# Binder mutations against an archaeal DUF2299 domain-containing protein

The target is a DUF2299 domain-containing protein from Archaea.

Target sequence: MVKDKVEKWCSEEGILKEKVDDPNSEFNLVISFPDEAQVLNILQPKGKDYVWIVSRTVVSSEHKERLKKKSAEELENFLWDLRFTLASRPTSFNLQISNGVLEGFTITYRIYSDGLNKHTLMQAIREVHKSRLIVLWKLIHATK

Starting minibinder: SALLEYFRGGDPQEILRVAAAAEEAVRRDPSSPEARRIAREMLEVLNDGLIHRKLSRLDSISNAVAIMDIKDALYN

A model of the two together, with the target as the first chain:
């Protein structure tokens, strides 16, 4: 069972935080990685033979206000730098934008059942975290 | 877009239902220009920053999955 394997592997690594009641998924887990303050979801959509690792970030009000002070050109350059950098990564991404200002972003990774083992799961978690970290560092740097 | 303005005042569950319908329409007829246009408009809605900011954590995860499902239908 995909659910039982994923729960077991996350428990062994000490990263399993919560099991979410999600009617759209066969299972949905909250894990903490790389530390207790940072969370990801691992879920399997109903009827699918793959697992998603999903990171969701909402840009803080403080950072959003700093972004609003930038020119349209500066904002566009920032967003294209993110897209270019993230497109080079094995993870998928989506930027949530309003009026040129980044409001949030998601980083995702899909693992099909024939490629799912503890090694590939833990590698996918690390890759999602690295992509999230890249965006966070670029955001912090741009809003100094 | 008119859909974006409509959904900024709307219920997140309605957004997800319409997104699922848009995905299904593309999968049913991948060459339909209208189905593909509506699906692209729903991608814009799902990626809207103001909508995203007000979503619960669970709704935002469902939103992220819906985005990936629509992209898969459009481009794979």
């Amino acid at each position: 069972m995909v659910k039982d394997k994923v729960e077991k592997w996350c428990s062994e690594e000490g990263i399993l935080k919560e099991k979410v009641d999600d009617p759209n998924s066969e299972f949905n887990l909250v894990i903490s990685f790389p530390d207790e303050a940072q969370v990801l979801n691992i879920l399997q959509p109903k009827g699918k033979d793959y697992v998603w690792i999903v990171s969701r970030t909402v840009v803080s009000s403080e950072h959003k206000e700093r972004l609003k002070k930038k020119s349209a050109e500066e904002l566009e350059n920032f967003l294209w730098d993110l897209r270019f950098t993230l497109a080079s990564r094995p993870t998928s991404f989506n930027l949530q934008i309003s009026n040129g200002v980044l409001e949030g972003f998601t980083i995702t990774y899909r693992i099909y059942s024939d490629g799912l083992n503890k090694h590939t799961l833990m590698q996918a978690i690390r890759e999602v975290h690295k992509s999230r970290l890249i965006v966070l560092w670029k955001l912090i740097h741009a809003t100094k | 877009s008119a859909l974006l303005e409509y959904f900024r005042g709307g219920d997140p569950q309605e957004i997800l239902r319409v997104a699922a319908a848009a995905e299904e329409a593309v999968r049913r007829d991948p060459s339909s220009p209208e189905a593909r246009r509506i699906a692209r408009e729903m991608l814009e809605v799902l990626n809207d920053g103001l909508i995203h900011r007000k979503l619960s954590r669970l709704d935002s995860i469902s939103n992220a999955v819906a985005i990936m499902d629509i992209k898969d239908a459009l481009y794979n």

All structures and binding outcomes here are computed rather than measured.

## Ile38Val and Asp69Glu

Binder Ile38, in helix 3, has no steady target contact, and Asp69, in helix 4, only grazes target Tyr50. With both mutated, the modelled interface improves greatly, and this design becomes the incumbent, the best so far. Val38 makes no steady contact either, but Glu69 hydrogen-bonds to target Tyr50 and Trp52. Its extra methylene probably brings the carboxylate within reach of both donors, although neither mutation is tested alone.

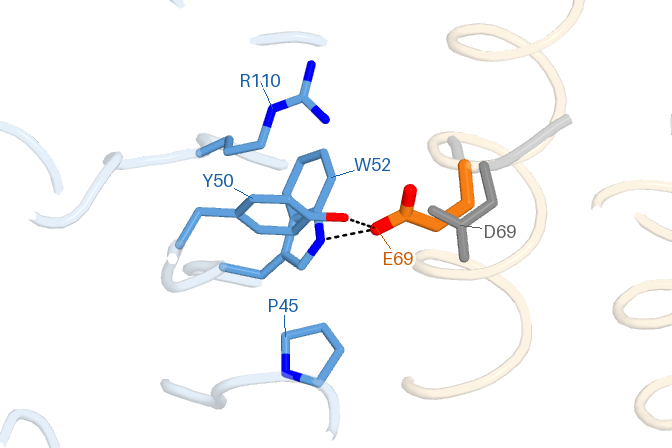
Asp69Glu with target Pro45, Tyr50, Trp52 and Arg110, showing the old side chain in gray, the new in orange and target residues in blue. In every panel, a dashed line is a polar contact in that particular model; the description keeps to bonds found in a majority of the models.

## Asn63His

Asn63, in binder helix 4, makes no lasting contact with the target. Histidine here is predicted to be very harmful. His63 hydrogen-bonds to target Arg56, while helix 3 trades contacts with target Gln96, Ile97 and Ser98 for one with Asn94. These shifts do not clearly explain so large a penalty.

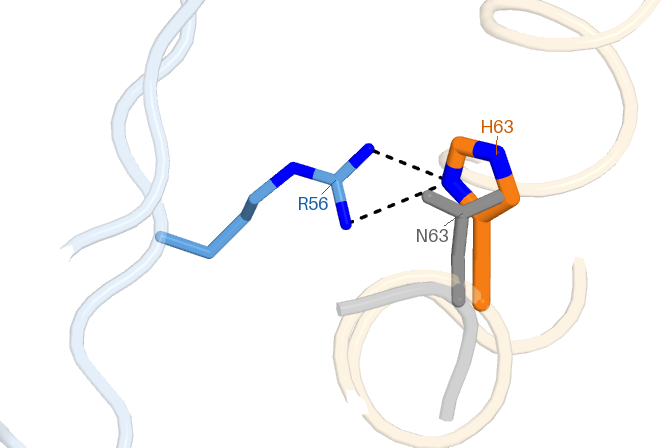
Asn63His beside target Arg56.

## Leu46Ser

Binder Leu46, in helix 3, only brushes target Gln96, yet serine is strongly disfavored by the calculation. The binder can no longer be placed reliably on the target. The leucine may support the binder's own fold in a way that a small polar residue cannot.

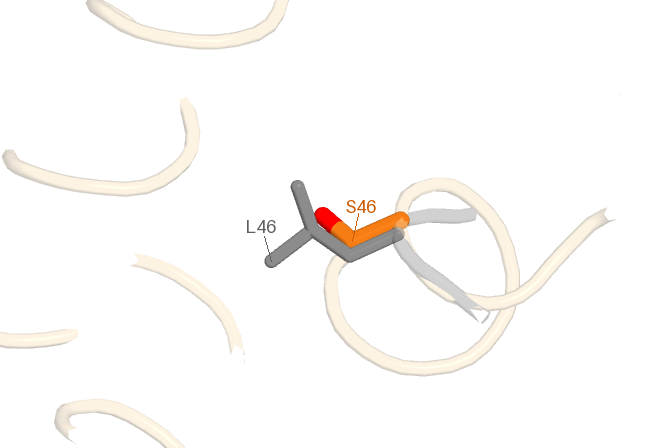
Leu46Ser, with no target residue near enough to draw.

## Leu50Ile

In helix 3, binder Leu50 rests against target Ser98 and hydrogen-bonds to it through the backbone. The modelled interaction gets weaker with isoleucine. Ile50 hardly reaches Ser98, and binder Arg53 loses its packing against target Val58. Branching next to the backbone may fit this part of the helix less well.

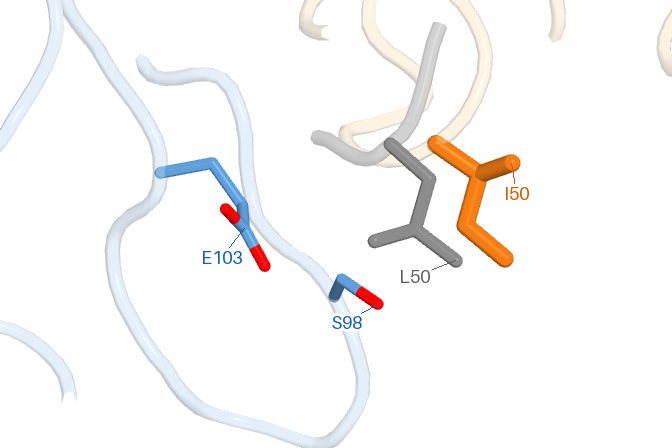
Leu50Ile with target Ser98 and Glu103.

## Ile61Trp and Asp72Tyr

Both positions lie in binder helix 4, where Ile61 sits against target Asn41 and Val54 and Asp72 forms a salt bridge with target Arg110. This design is expected to be a much weaker binder. No dependable binding arrangement emerges. Tryptophan may be too bulky for the site and tyrosine removes a paired charge, but their effects cannot be separated.

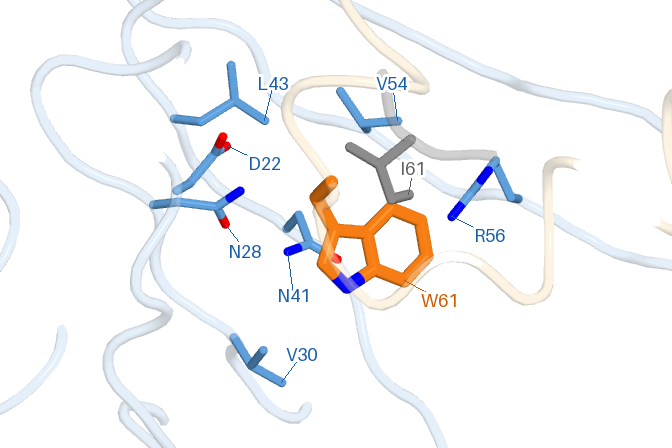
Ile61Trp among target Asp22, Asn28, Val30, Asn41, Leu43, Val54 and Arg56.

## Ile61Thr

Binder Ile61, packed against target Asn41 and Val54, now changes alone to threonine. The modelled interface deteriorates sharply. Thr61 keeps both contacts, touches target Leu43 and hydrogen-bonds to Asn28, but binder Arg57 and Leu58 lose contacts with target Asn41 and Val20, respectively. The new bond apparently cannot compensate for a smaller nonpolar surface on these target strands.

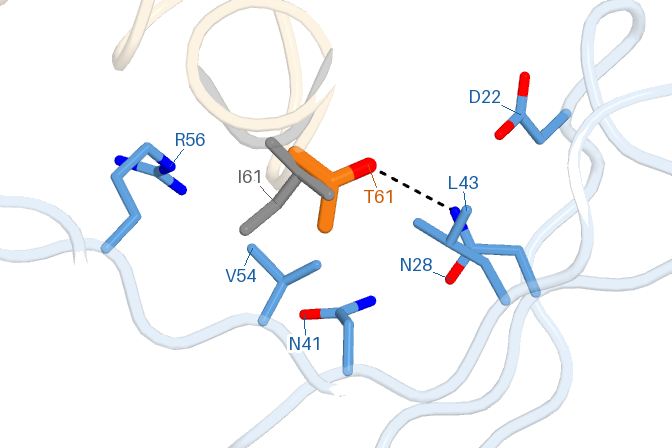
Ile61Thr with target Asp22, Asn28, Asn41, Leu43, Val54 and Arg56.

## Asp48Tyr, His52Tyr and Ser60Asp

In binder helix 3, Asp48 skims target residues Gln96 to Ser98, and His52 lies against target Gln96 and Gly104. Ser60, in helix 4, touches and hydrogen-bonds to target Arg56. The calculation heavily disfavors the three mutations together and yields no trustworthy placement of the binder. Crowding by two tyrosines is possible, but no single mutation can be blamed.

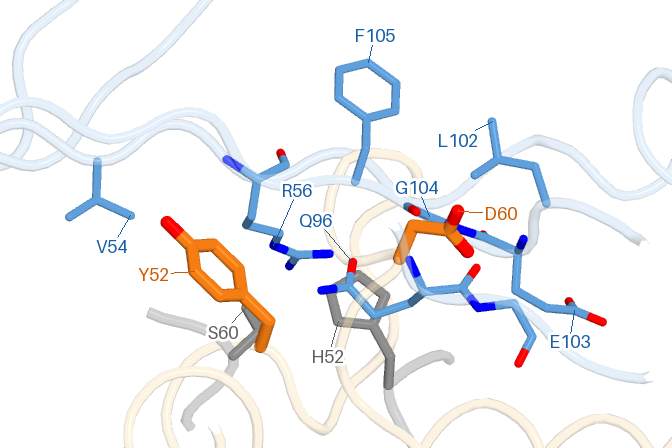
His52Tyr and Ser60Asp laid onto the incumbent's pose, near target residues including Arg56, Gln96 and Gly104.

## Gly49Arg

The backbone of binder Gly49, in helix 3, hydrogen-bonds to target Ser98 and to the backbone of target Ile97. Arginine is predicted to be harmful. Arg49 bonds to Ser98 and contacts target Glu103, but the pairing with Ile97 disappears and neighboring contacts rearrange. Glycine may allow a close approach that a long side chain hinders.

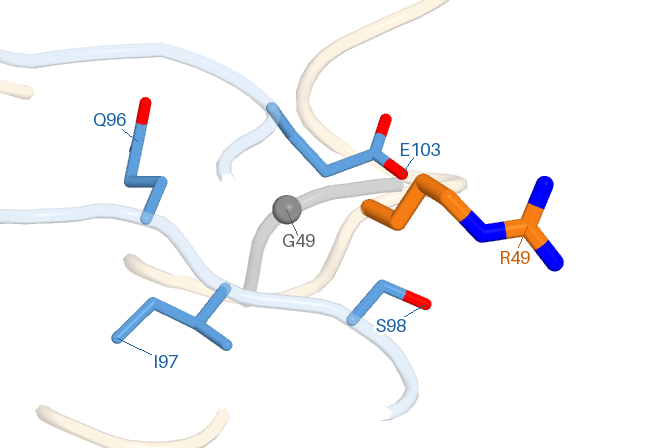
Gly49Arg with target Gln96, Ile97, Ser98 and Glu103.

## His52Asn

Binder His52, which leans on target Gln96 and Gly104, becomes asparagine. The modelled interaction gets stronger, and the mutation joins Ile38Val and Asp69Glu in the incumbent. Asn52 hydrogen-bonds to target Arg56 and Gln96, suggesting that a compact amide suits this polar patch better than a ring. Among other shifts, binder Glu23 gains a salt bridge with target Lys48, while binder Gly49 loses its backbone bond to target Ile97, which therefore seems dispensable.

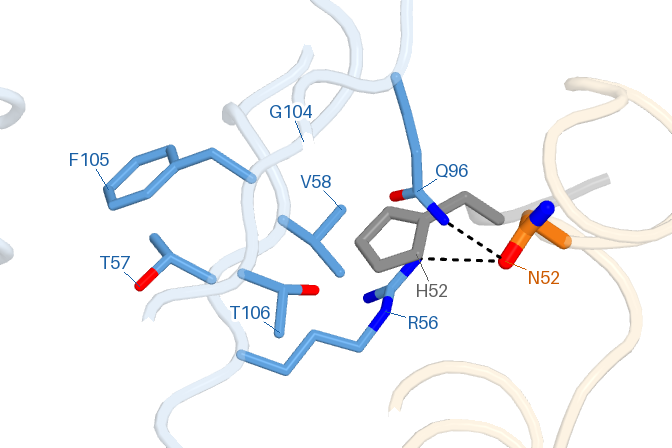
His52Asn among target residues including Arg56, Gln96 and Gly104.

## Glu24Ala, Asn47Gln and Asn63His

Binder Glu24, in helix 2, has no steady target contact, Asn47 in helix 3 hydrogen-bonds to target Asn94, and Asn63 now grazes target Gln96. The combination is strongly favored by the calculation, and all three mutations enter the incumbent.

Gln47 hydrogen-bonds to the backbone of target Leu95 and lies against Gln96, whereas Ala24 and His63 make no steady contact. Binder Gln13 and Leu50 gain bonds to target Asn24 and Arg56, respectively, while binder Asn52 loses its bond to Gln96 and Arg53 its salt bridge with target Glu103. Glutamine's longer reach is a plausible cause of the gain, but it is not isolated. His63, very harmful alone in the earlier prediction, is either tolerated or outweighed here.

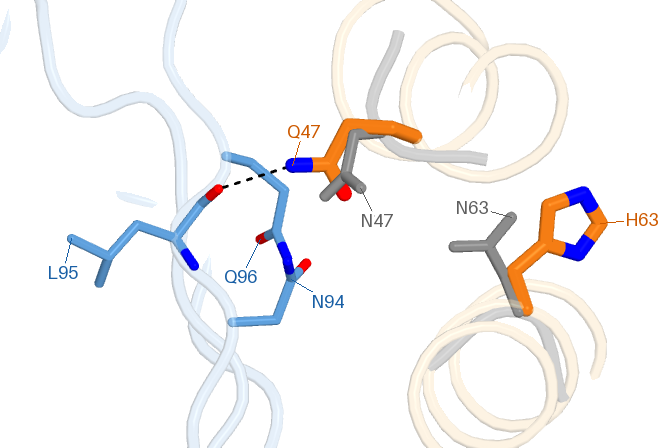
Asn47Gln and Asn63His with target Asn94, Leu95 and Gln96.

## Glu69Met

Binder Glu69 both hydrogen-bonds to and packs against target Tyr50 and Trp52. With methionine, the design is expected to bind far more weakly. Met69 has no steady target contact, and the binder sits differently. The carboxylate's hydrogen bonds probably help hold helix 4 in place.

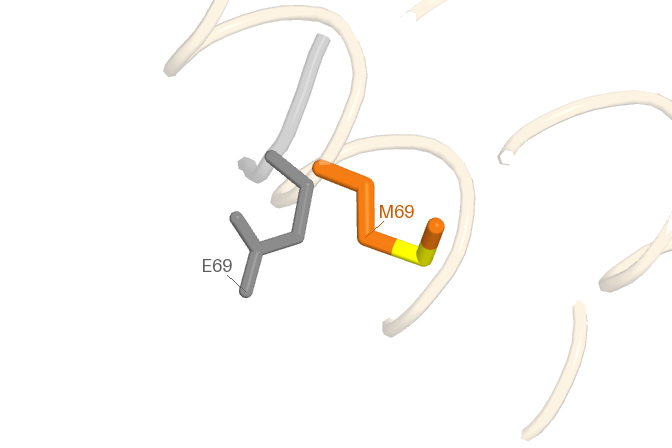
Glu69Met, with the old binder laid onto the new pose and no target residue close enough to draw.

## Ile51His, Arg57Pro and Asp72Glu

Binder Ile51, in helix 3, contacts target Gln96; in helix 4, Arg57 hydrogen-bonds to target Asn41 and Asp72 pairs with target Arg110. The modelled interface deteriorates greatly when all three change. His51 engages target Ser98 and Glu103 and Glu72 keeps the salt bridge, but Pro57 makes no steady contact, and binder Gln47 loses its hold on target Leu95 and Gln96. Proline may distort the helix, or histidine may displace helix 3.

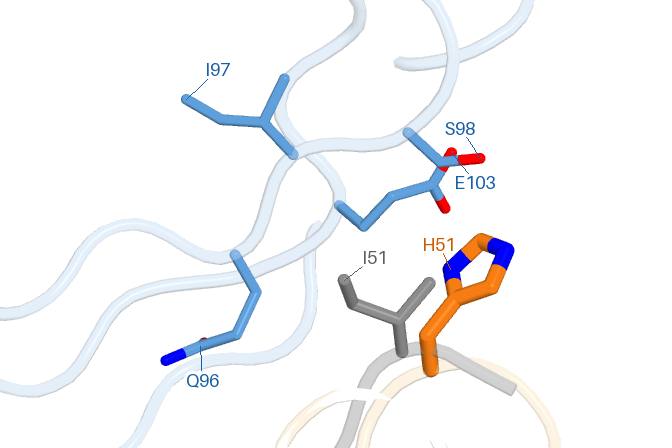
Ile51His with target Gln96, Ile97, Ser98 and Glu103.

## Arg57Tyr, Glu69Ile and Asp72Glu

Along binder helix 4, Arg57 bonds to target Asn41, Glu69 to target Tyr50 and Trp52, and Asp72 to target Arg110. This set of mutations is predicted to be very harmful. Tyr57 and Glu72 keep their partners, whereas Ile69 only brushes the aromatic pair and Arg110. The lost hydrogen bonds at position 69 are the likeliest cause, consistent with Glu69Met, though the other mutations may contribute.

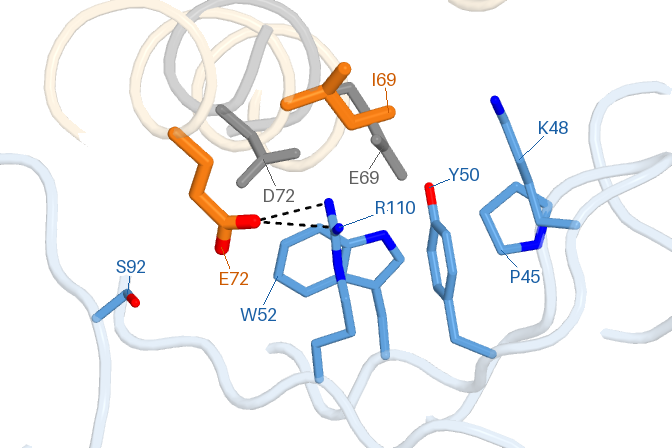
Glu69Ile and Asp72Glu near target residues including Tyr50, Trp52 and Arg110.

## Glu23Met and Ile67Ala

Binder Glu23, in helix 2, forms a salt bridge with target Lys48, and Ile67, in helix 4, rests on target Asn94. Mutating both makes the modelled interaction weaker. Met23 and Ala67 scarcely reach those partners. The lost charge pair, the reduced packing or both probably outweigh the contacts gained elsewhere.

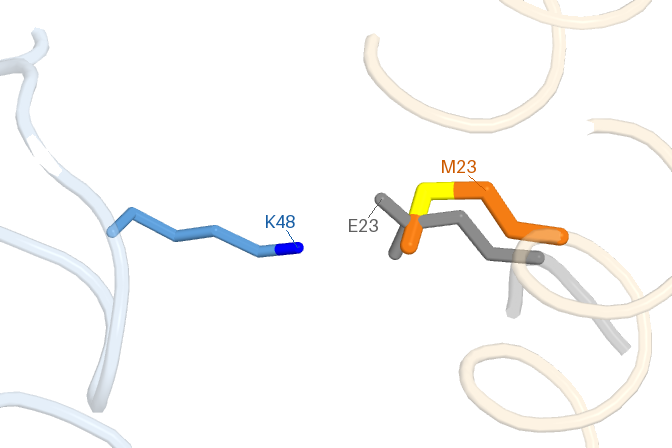
Glu23Met beside target Lys48.

## Leu58Ile

Leu58, in binder helix 4, lies against target Val20 and Asp22. Isoleucine is predicted to be harmless but brings no clear gain, so the incumbent stays. Ile58 touches the same residues, although binder Arg57 loses its bond to target Asn41. Either aliphatic shape seems to fit.

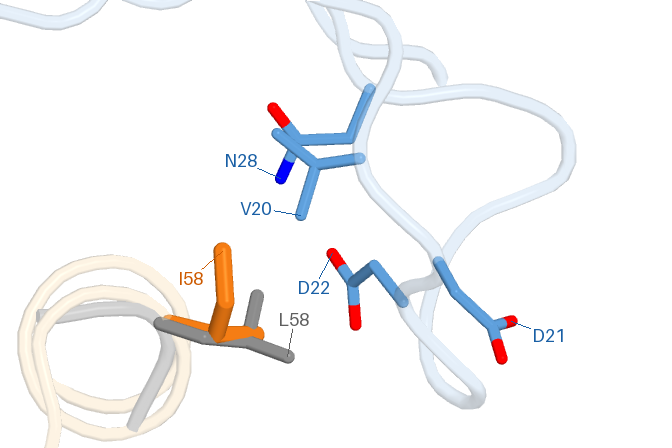
Leu58Ile with target Val20, Asp21, Asp22 and Asn28.

## Glu69Leu

Leucine replaces binder Glu69, the hydrogen-bond partner of target Tyr50 and Trp52. The calculation strongly disfavors this design. Leu69 makes no lasting contact, and the binder adopts another pose. As with methionine, a nonpolar side chain apparently cannot stand in for the carboxylate, even beside two aromatic rings.

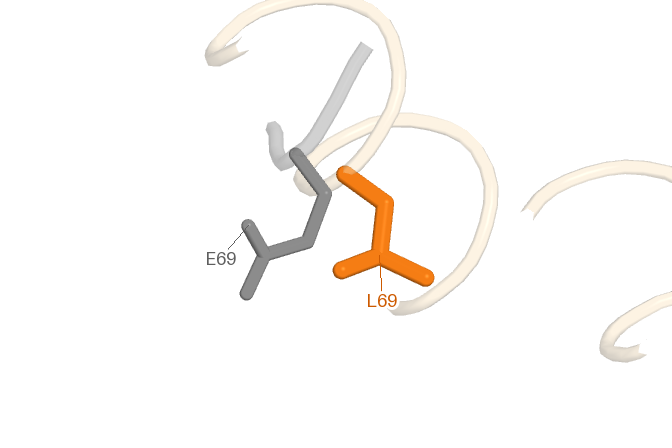
Glu69Leu, with the old binder laid onto the new pose and no target residue within drawing range.

## The resulting design

The best design overall carries Glu24Ala, Ile38Val, Asn47Gln, His52Asn, Asn63His and Asp69Glu. It is expected to be a much stronger binder than the starting design, and its interface is modelled with confidence.

Final sequence: SALLEYFRGGDPQEILRVAAAAEAAVRRDPSSPEARRVAREMLEVLQDGLINRKLSRLDSISHAVAIMEIKDALYN

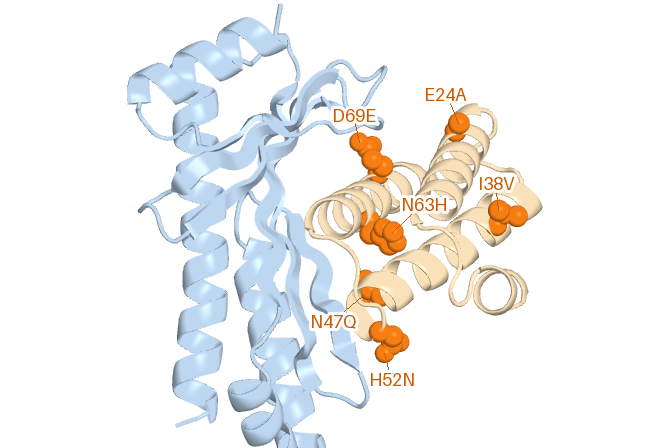
The whole final complex, with the target pale blue, the binder pale orange and side chains that differ from the start as orange spheres.

## What the target wants from a binder

The predictions favor an interface carried mainly by binder helix 4. The clearest preference is for glutamate at position 69, accepting hydrogen bonds from target Tyr50 and Trp52. Position 61 favors a medium-sized nonpolar side chain against target Asn41 and Val54, and position 58 takes leucine or isoleucine. Binder Ala64, Val65, Ile67 and Met68 extend the packing, while acidic residues at 23 and 72 pair with target Lys48 and Arg110, though none of these is tested alone.

In binder helix 3, the calculation favors leucine at 46 and 50, glycine at 49 and asparagine at 52. It also favors glutamine at 47, reaching the backbone of target Leu95, as part of a combination.

The predictions argue against nonpolar residues at binder position 69, small polar ones at 46 or 61, arginine at 49 and isoleucine at 50. Bulky aromatics at 48, 52, 61 or 72 and proline at 57 appear only in disfavored combinations, and histidine at 63 is disfavored when introduced alone.